Q: How does a binder grip a helical surface rich in aromatic and aliphatic side chains, with a few charges among them? That is the problem posed by a helix-turn-helix domain-containing protein from Brevibacillus. The binder is a nanobody, and each chain is numbered sequentially, without an antibody numbering scheme.

The target: MQKEISSTITTEERPFYVILEQAKQGDTAALEQVLEHLEPYMKYLANYINMPREDSIQEMKVKFIEILKNNGHL

The starting nanobody: EVQLVESGGGLVQPGGSLTLSCAASGFTVSSFLVAWYRQAPGKKRELVAFIFVFGLPLYMDSVKGRFTISRDNAKNSVYLQMNSLRAEDTAVYYCAAFDPDLGLDSWGQGTLVTVSS

Here is the predicted structure of the unmutated complex.
Amino acid sequence: MQKEISSTITTEERPFYVILEQAKQGDTAALEQVLEHLEPYMKYLANYINMPREDSIQEMKVKFIEILKNNGHL
Amino acid sequence: EVQLVESGGGLVQPGGSLTLSCAASGFTVSSFLVAWYRQAPGKKRELVAFIFVFGLPLYMDSVKGRFTISRDNAKNSVYLQMNSLRAEDTAVYYCAAFDPDLGLDSWGQGTLVTVSS
């Protein structure tokens, strides 16, 4: 139960969707929090790629930021 | 039982289009990060595209502008629309679902796409 909601709402943490909306509006501290939250997902994706893991994760972060900016969210 | 089943692979000419499907059973697909990978014979596996739980897709440079990933929650499925196919797109395509908080990964069996004239 608790693991299934660890990346979402808890009684003492702000919901991820709230932080994501703040990042879309240009809040750089919120953007950093979003990227930290997504990093475990990017690490899992990188485990199955045949390129340097750190470079792969950085590329994914850059692409994520570009999408937010391109859609007018940043 | 948790399963992912790919379908839609086949032989297609260069410049053609093909839609791959990834049907999930035993779990709700929208609760996981879902990714498409591919591996050509004798080549290293590469990431193609993925969709976050919150619905945002990302594409690697090799397929950006040509491929579209989408999710249909009513059918519990993820799709990869492949357009402007090239010979270098020939590969076995795999879908995978990840939940890093639970340490879960589930993989389909793969579907072969061959782009040849």
């Amino acid at each position: 139960m608790q693991k299934e909601i660890s990346s979402t709402i808890t009684t003492e943490e702000r919901p991820f969707y709230v932080i994501l909306e703040q990042a879309k509006q240009g809040d750089t501290a919120a953007l950093e929090q979003v990227l930290e939250h997504l990093e475990p997902y990017m690490k899992y994706l990188a485990n199955y790629i045949n390129m340097p893991r750190e470079d792969s994760i950085q590329e994914m972060k850059v692409k994520f930021i570009e999408i937010l900016k391109n859609n007018g969210h940043l | 039982e948790v399963q992912l089943v790919e379908s839609g692979g086949g032989l297609v000419q260069p410049g053609g289009s093909l839609t791959l499907s990834c049907a999930a059973s035993g779990f709700t697909v929208s609760s996981f990060l879902v990714a498409w990978y591919r591996q050509a014979p004798g080549k290293k596996r590469e990431l193609v595209a993925f969709i976050f739980v919150f619905g945002l897709p990302l594409y690697m440079d090799s397929v950006k502008g040509r491929f579209t990933i989408s999710r249909d929650n009513a059918k519990n499925s993820v799709y990869l629309q492949m357009n402007s196919l090239r010979a270098e797109d020939t590969a076995v395509y795999y879908c995978a679902a990840f939940d890093p908080d639970l340490g879960l990964d589930s993989w389909g069996q793969g579907t072969l796409v061959t782009v040849s004239s």

A: Such a surface offers nonpolar area to hide from water, provided the shapes match and polar groups keep their partners. All structures here are modeled and all binding effects predicted, not measured.

Q: What does Val53Phe, in the binder's CDR2 loop, do?

A: It is predicted to boost binding greatly. Valine has no consistent contact with the target, whereas phenylalanine reaches target Phe16, Leu38 and Tyr41. The ring probably covers nonpolar surface beyond valine's reach, outweighing the loss of a backbone hydrogen bond to target Asn50 and of packing on target Glu59. This variant becomes the parent sequence, the basis for further substitutions.

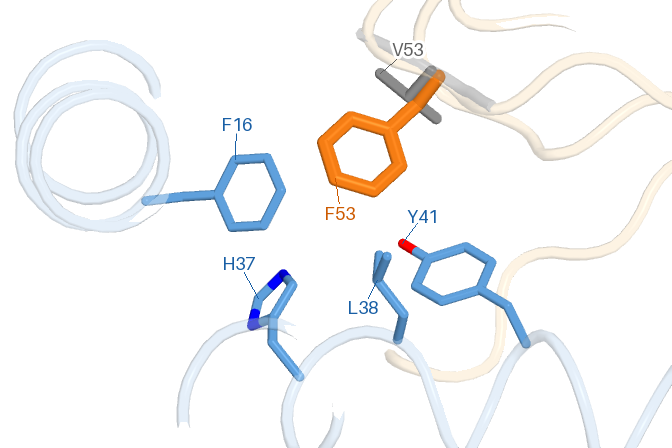
Val53Phe, with the old side chain in gray, the new one in orange, and target Phe16, His37, Leu38 and Tyr41 in blue. These views use one predicted model apiece and draw its polar contacts as dashes; the text goes by what most predictions agree on, which may be fewer bonds.

Q: What about Phe54Leu/Asp101Glu, in CDR2 and CDR3?

A: Predicted affinity falls steeply. In the parent sequence, Phe54 nestles among target Phe16, Tyr17, Leu20, Leu38 and Phe64, while binder Asp101 only grazes target Tyr41. The variant cannot be placed reliably on the target. Losing the ring is the likelier cause, although this round does not separate the substitutions.

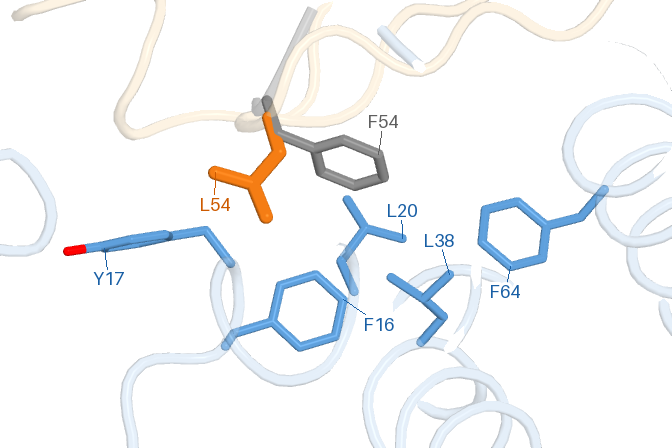
Phe54Leu beside target Phe16, Tyr17, Leu20, Leu38 and Phe64.

Q: And Leu104Met, in CDR3?

A: It is predicted to be neutral. Either side chain just brushes target Tyr44, so exchanging similar nonpolar groups here presumably changes little. The parent sequence keeps leucine.

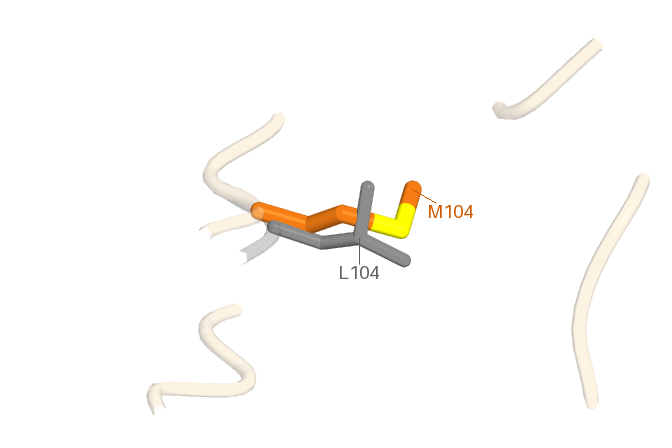
Leu104Met, with no target residue near enough to be drawn.

Q: How does Phe52Leu/Asp105Glu fare?

A: It is predicted to bind far worse. Phe52, in CDR2, rests against target Leu38 and Phe64, but leucine manages only a faint contact with that Leu38. In CDR3, Glu105 keeps aspartate's hydrogen bond to target Tyr48 and moves its packing from target Tyr44 to Tyr48. The lost CDR2 packing is a plausible cause, though either substitution may contribute.

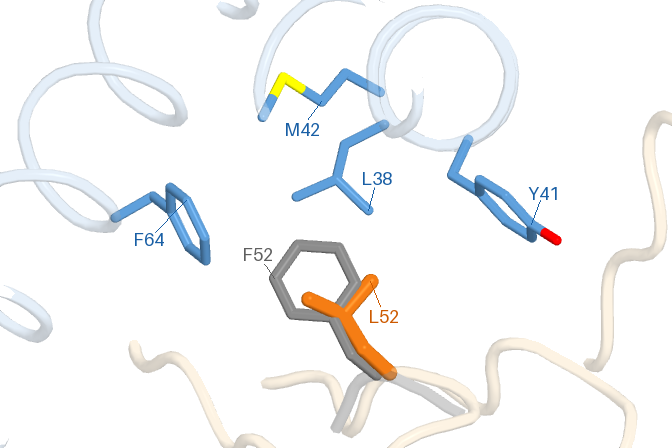
Phe52Leu with target Leu38, Tyr41, Met42 and Phe64.

Q: What does Phe52Ile do alone?

A: It is predicted to diminish binding sharply. The ring that meets target Leu38 and Phe64 is gone, and no dependable model of the complex emerges. Here the effect belongs to binder position 52, suggesting that a short, branched side chain cannot match the ring's reach and flat face.

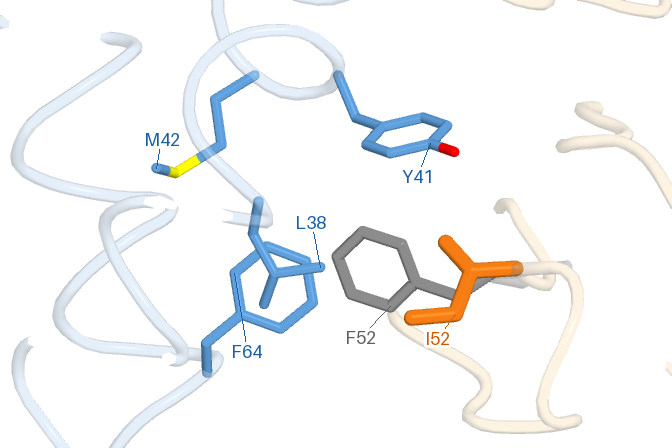
Phe52Ile with target Leu38, Tyr41, Met42 and Phe64.

Q: What happens with Phe50Val/Phe54Arg, both in CDR2?

A: The pair is predicted to be strongly deleterious. Binder Phe50 normally lies against target Leu45 and Met60, and binder Phe54 occupies the patch around target Phe16 and Leu20. The variant's placement is uncertain. Valine may leave a gap, and arginine may bring charge into nonpolar surroundings, but their shares are unknown.

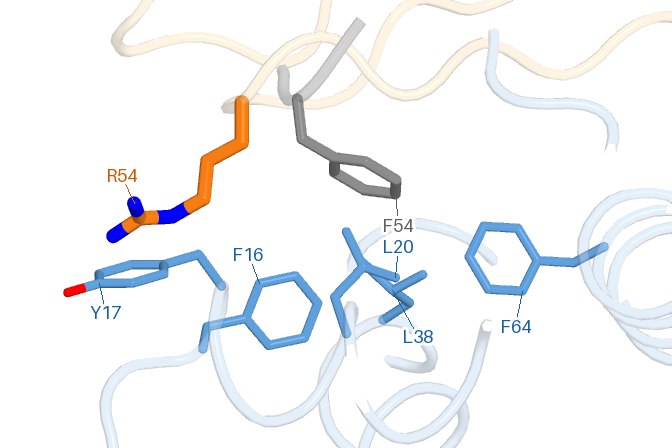
Phe54Arg among target Phe16, Tyr17, Leu20, Leu38 and Phe64.

Q: And a round with Phe52Tyr/Phe98Asp?

A: Predicted affinity stays about the same, and neither is kept. Binder Tyr52 retains target Leu38 but loses Phe64. In CDR3, Phe98 touches target Tyr44, Leu45 and Tyr48, while aspartate keeps only Tyr44. The framework also rearranges: binder Leu47 gains packing and a backbone hydrogen bond with target Tyr48, as binder Tyr37 releases target Leu45. Keeping a ring at 52 may be enough, although the substitutions could offset each other.

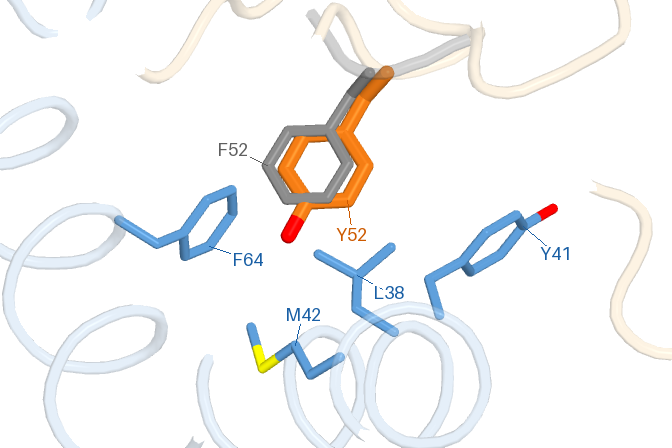
Phe52Tyr near target Leu38, Tyr41, Met42 and Phe64.

Q: What comes of Phe54Tyr/Gly103Val?

A: It is predicted to bind worse. Binder Tyr54 keeps target Phe16, Tyr17 and Leu20 but loses Leu38 and Phe64, and the nanobody shifts. Val103, in CDR3, lacks glycine's light touch on target Tyr44. The added hydroxyl may suit the nonpolar patch poorly, or valine may restrict its loop.

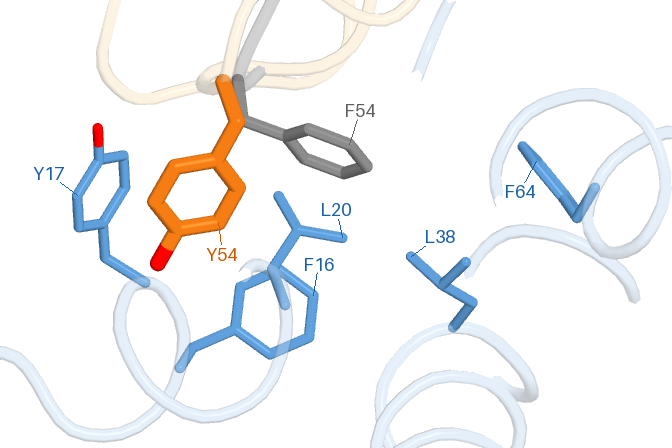
Phe54Tyr beside target Phe16, Tyr17, Leu20, Leu38 and Phe64.

Q: How about Phe53Leu/Leu58Glu, in CDR2?

A: This is predicted to destabilize the complex severely. The binder moves, and its Leu53 keeps target Leu38 without reaching Phe16 or Tyr41. Binder Leu58 spans target Lys63, Phe64 and Ile67, whereas glutamate loses Phe64 and sits near target Glu66. Reduced packing and repulsion between the acids could both matter.

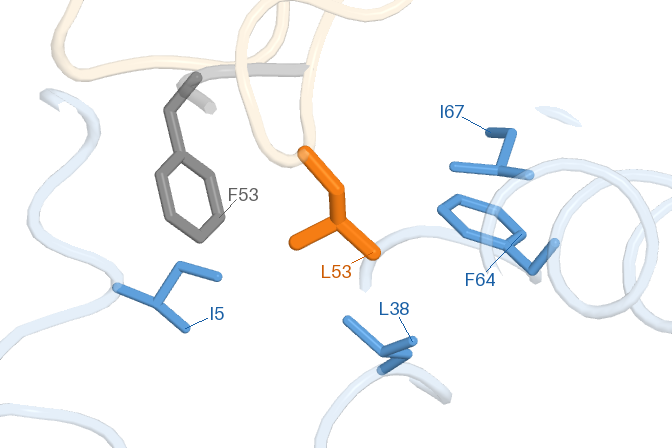
Phe53Leu, with the old binder laid onto the new pose, and target Ile5, Leu38, Phe64 and Ile67.

Q: What is the prediction for Leu33Phe/Tyr59Asp?

A: Predicted affinity falls a long way. Leu33, in CDR1, contacts target Tyr41 and Leu45, while phenylalanine here meets only Tyr41. In CDR2, Asp59 replaces tyrosine's marginal contact with target Lys63 with a backbone hydrogen bond. Elsewhere, binder Phe53 loses target Tyr41 and binder Leu58 loses target Ile67, so new hydrogen bonding seems not to repay the disturbed packing.

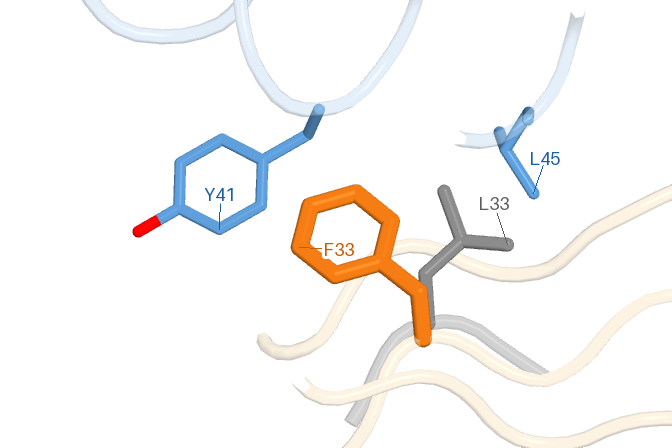
Leu33Phe against target Tyr41 and Leu45.

Q: And Leu33Tyr/Phe54Tyr?

A: It is predicted to be highly deleterious, with no trustworthy bound arrangement from which to read contacts. Binder Leu33, against target Tyr41 and Leu45, and binder Phe54, in the patch around target Phe16, both become larger and more polar. Crowding or buried hydroxyls may be responsible.

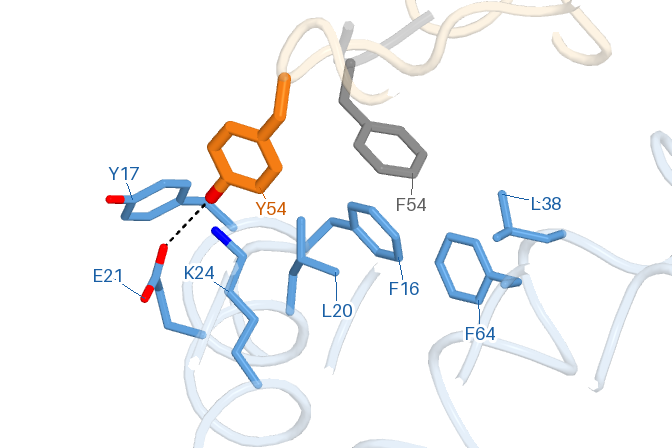
Phe54Tyr with target Phe16, Tyr17, Leu20, Glu21, Lys24, Leu38 and Phe64.

Q: What does Phe53Asn do?

A: It is predicted to diminish binding. Asparagine only skims target Tyr41, giving up the ring's packing on target Phe16, Leu38 and Tyr41, and binder Phe54 loses target Phe64. Like valine and leucine, it appears too small to span this patch.

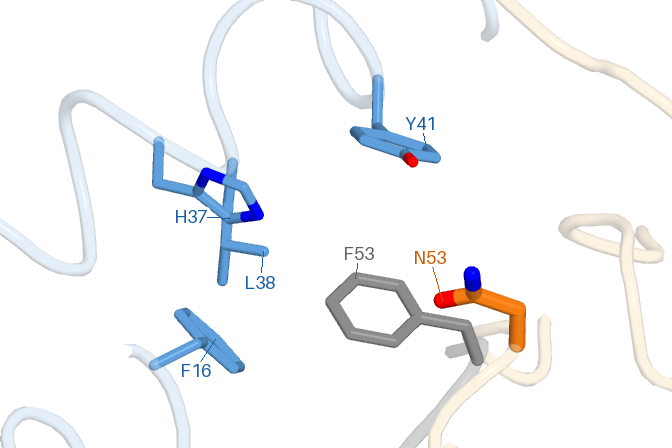
Phe53Asn near target Phe16, His37, Leu38 and Tyr41.

Q: What about combining Phe52Ile/Asp105Glu?

A: The combination is predicted to bind far worse. In the parent sequence, Phe52 meets target Leu38 and Phe64, and binder Asp105 meets target Tyr44 and Tyr48, but the variant's position is unresolved. Phe52Ile alone behaves similarly, so it could account for the result, and glutamate offers no evident rescue.

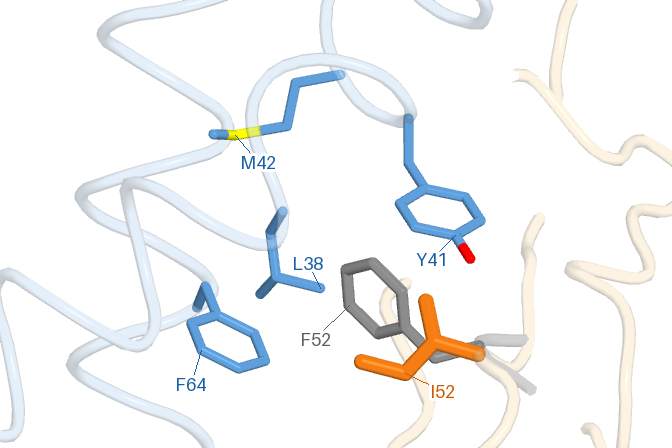
Phe52Ile beside target Leu38, Tyr41, Met42 and Phe64.

Q: How does Leu33Phe fare by itself?

A: Predicted affinity falls. The ring contacts target Tyr41 and Leu45 just as leucine does, so those contacts do not explain the drop. Extra bulk may strain the fit. Binder Tyr37 also loses its hydrogen bond to the backbone of target Leu45, but that happens in the neutral Phe52Tyr/Phe98Asp round too.

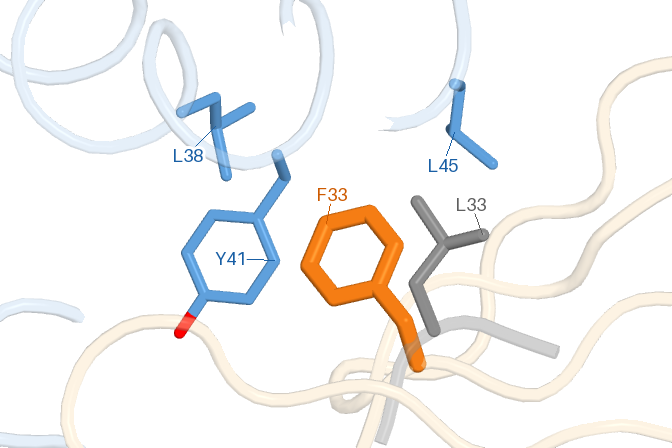
Leu33Phe with target Leu38, Tyr41 and Leu45.

Q: And Leu56Ile, in CDR2?

A: It is predicted to be beneficial and joins Phe53 in the parent sequence. Both isomers lie against target Phe64 and Ile67, while binder Leu58 now also reaches target Met60. The different branching may seat the loop better.

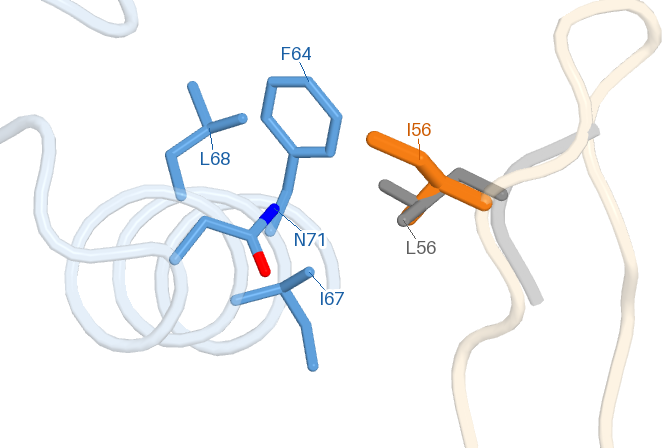
Leu56Ile near target Phe64, Ile67, Leu68 and Asn71.

Q: What happens with Ile56Phe/Asp105Ile?

A: Predicted affinity rises, and both are carried forward. Binder Phe56 keeps target Phe64 and Ile67 and extends to Lys24 and Leu68. Binder Ile105 has no lasting contact, giving up aspartate's packing on target Tyr44 and hydrogen bond to target Tyr48. The ring's wider coverage could explain the gain, but neither substitution is tested alone.

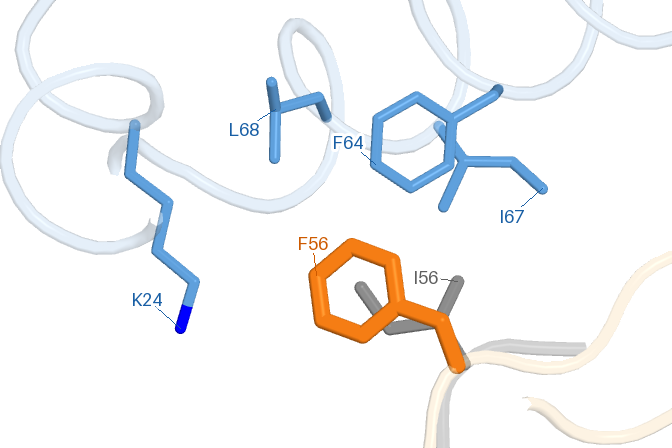
Ile56Phe among target Lys24, Phe64, Ile67 and Leu68.

Q: What does Tyr59Asn do?

A: It is predicted to destabilize the complex greatly, so tyrosine stays. Both residues scarcely reach target Lys63, leaving the result unexplained by direct contacts. The nanobody shifts, with its Leu47 losing target Tyr48 and its Tyr37 gaining target Leu45. Tyrosine may support the binder's own shape.

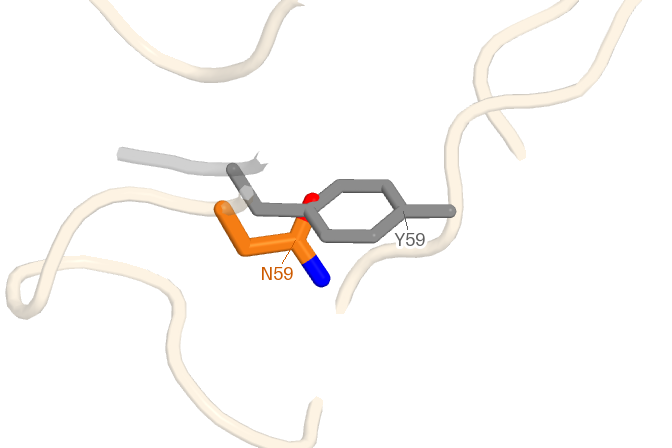
Tyr59Asn, with no target residue close enough to be shown.

Q: Which design comes out best overall?

A: The one carrying Val53Phe/Leu56Phe/Asp105Ile. It is predicted to bind far better than the start, and its interface is modeled with confidence.

Its sequence: EVQLVESGGGLVQPGGSLTLSCAASGFTVSSFLVAWYRQAPGKKRELVAFIFFFGFPLYMDSVKGRFTISRDNAKNSVYLQMNSLRAEDTAVYYCAAFDPDLGLISWGQGTLVTVSS

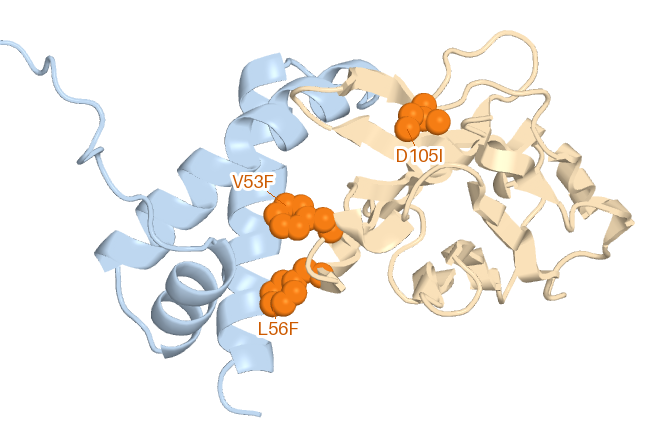
The whole final complex, with the target pale blue, the binder pale orange, and side chains that differ from the start as orange spheres.

Q: What does this target want from a binder?

A: The predictions favor an aromatic CDR2, with phenylalanines at binder positions 52, 53, 54 and 56 covering the surface around target Phe16, Leu20, Leu38, Tyr41, Phe64 and Ile67. Tyrosine may be tolerated at 52. Alongside, binder Phe50 covers target Leu45 and Met60, leucine suits binder positions 33 and 58, and binder Tyr59 is favored despite its slight contact. The framework adds packing around target Tyr48 and a salt bridge from binder Asp61 to target Lys63, while CDR3 looks more permissive at 98, 104 and 105.

The predictions disfavor smaller side chains at binder positions 52, 53 and 59, and a ring at 33. On the less direct evidence of paired substitutions, they also argue against shrinking binder Phe50, placing an acid at 58, or making 54 smaller, more polar or charged.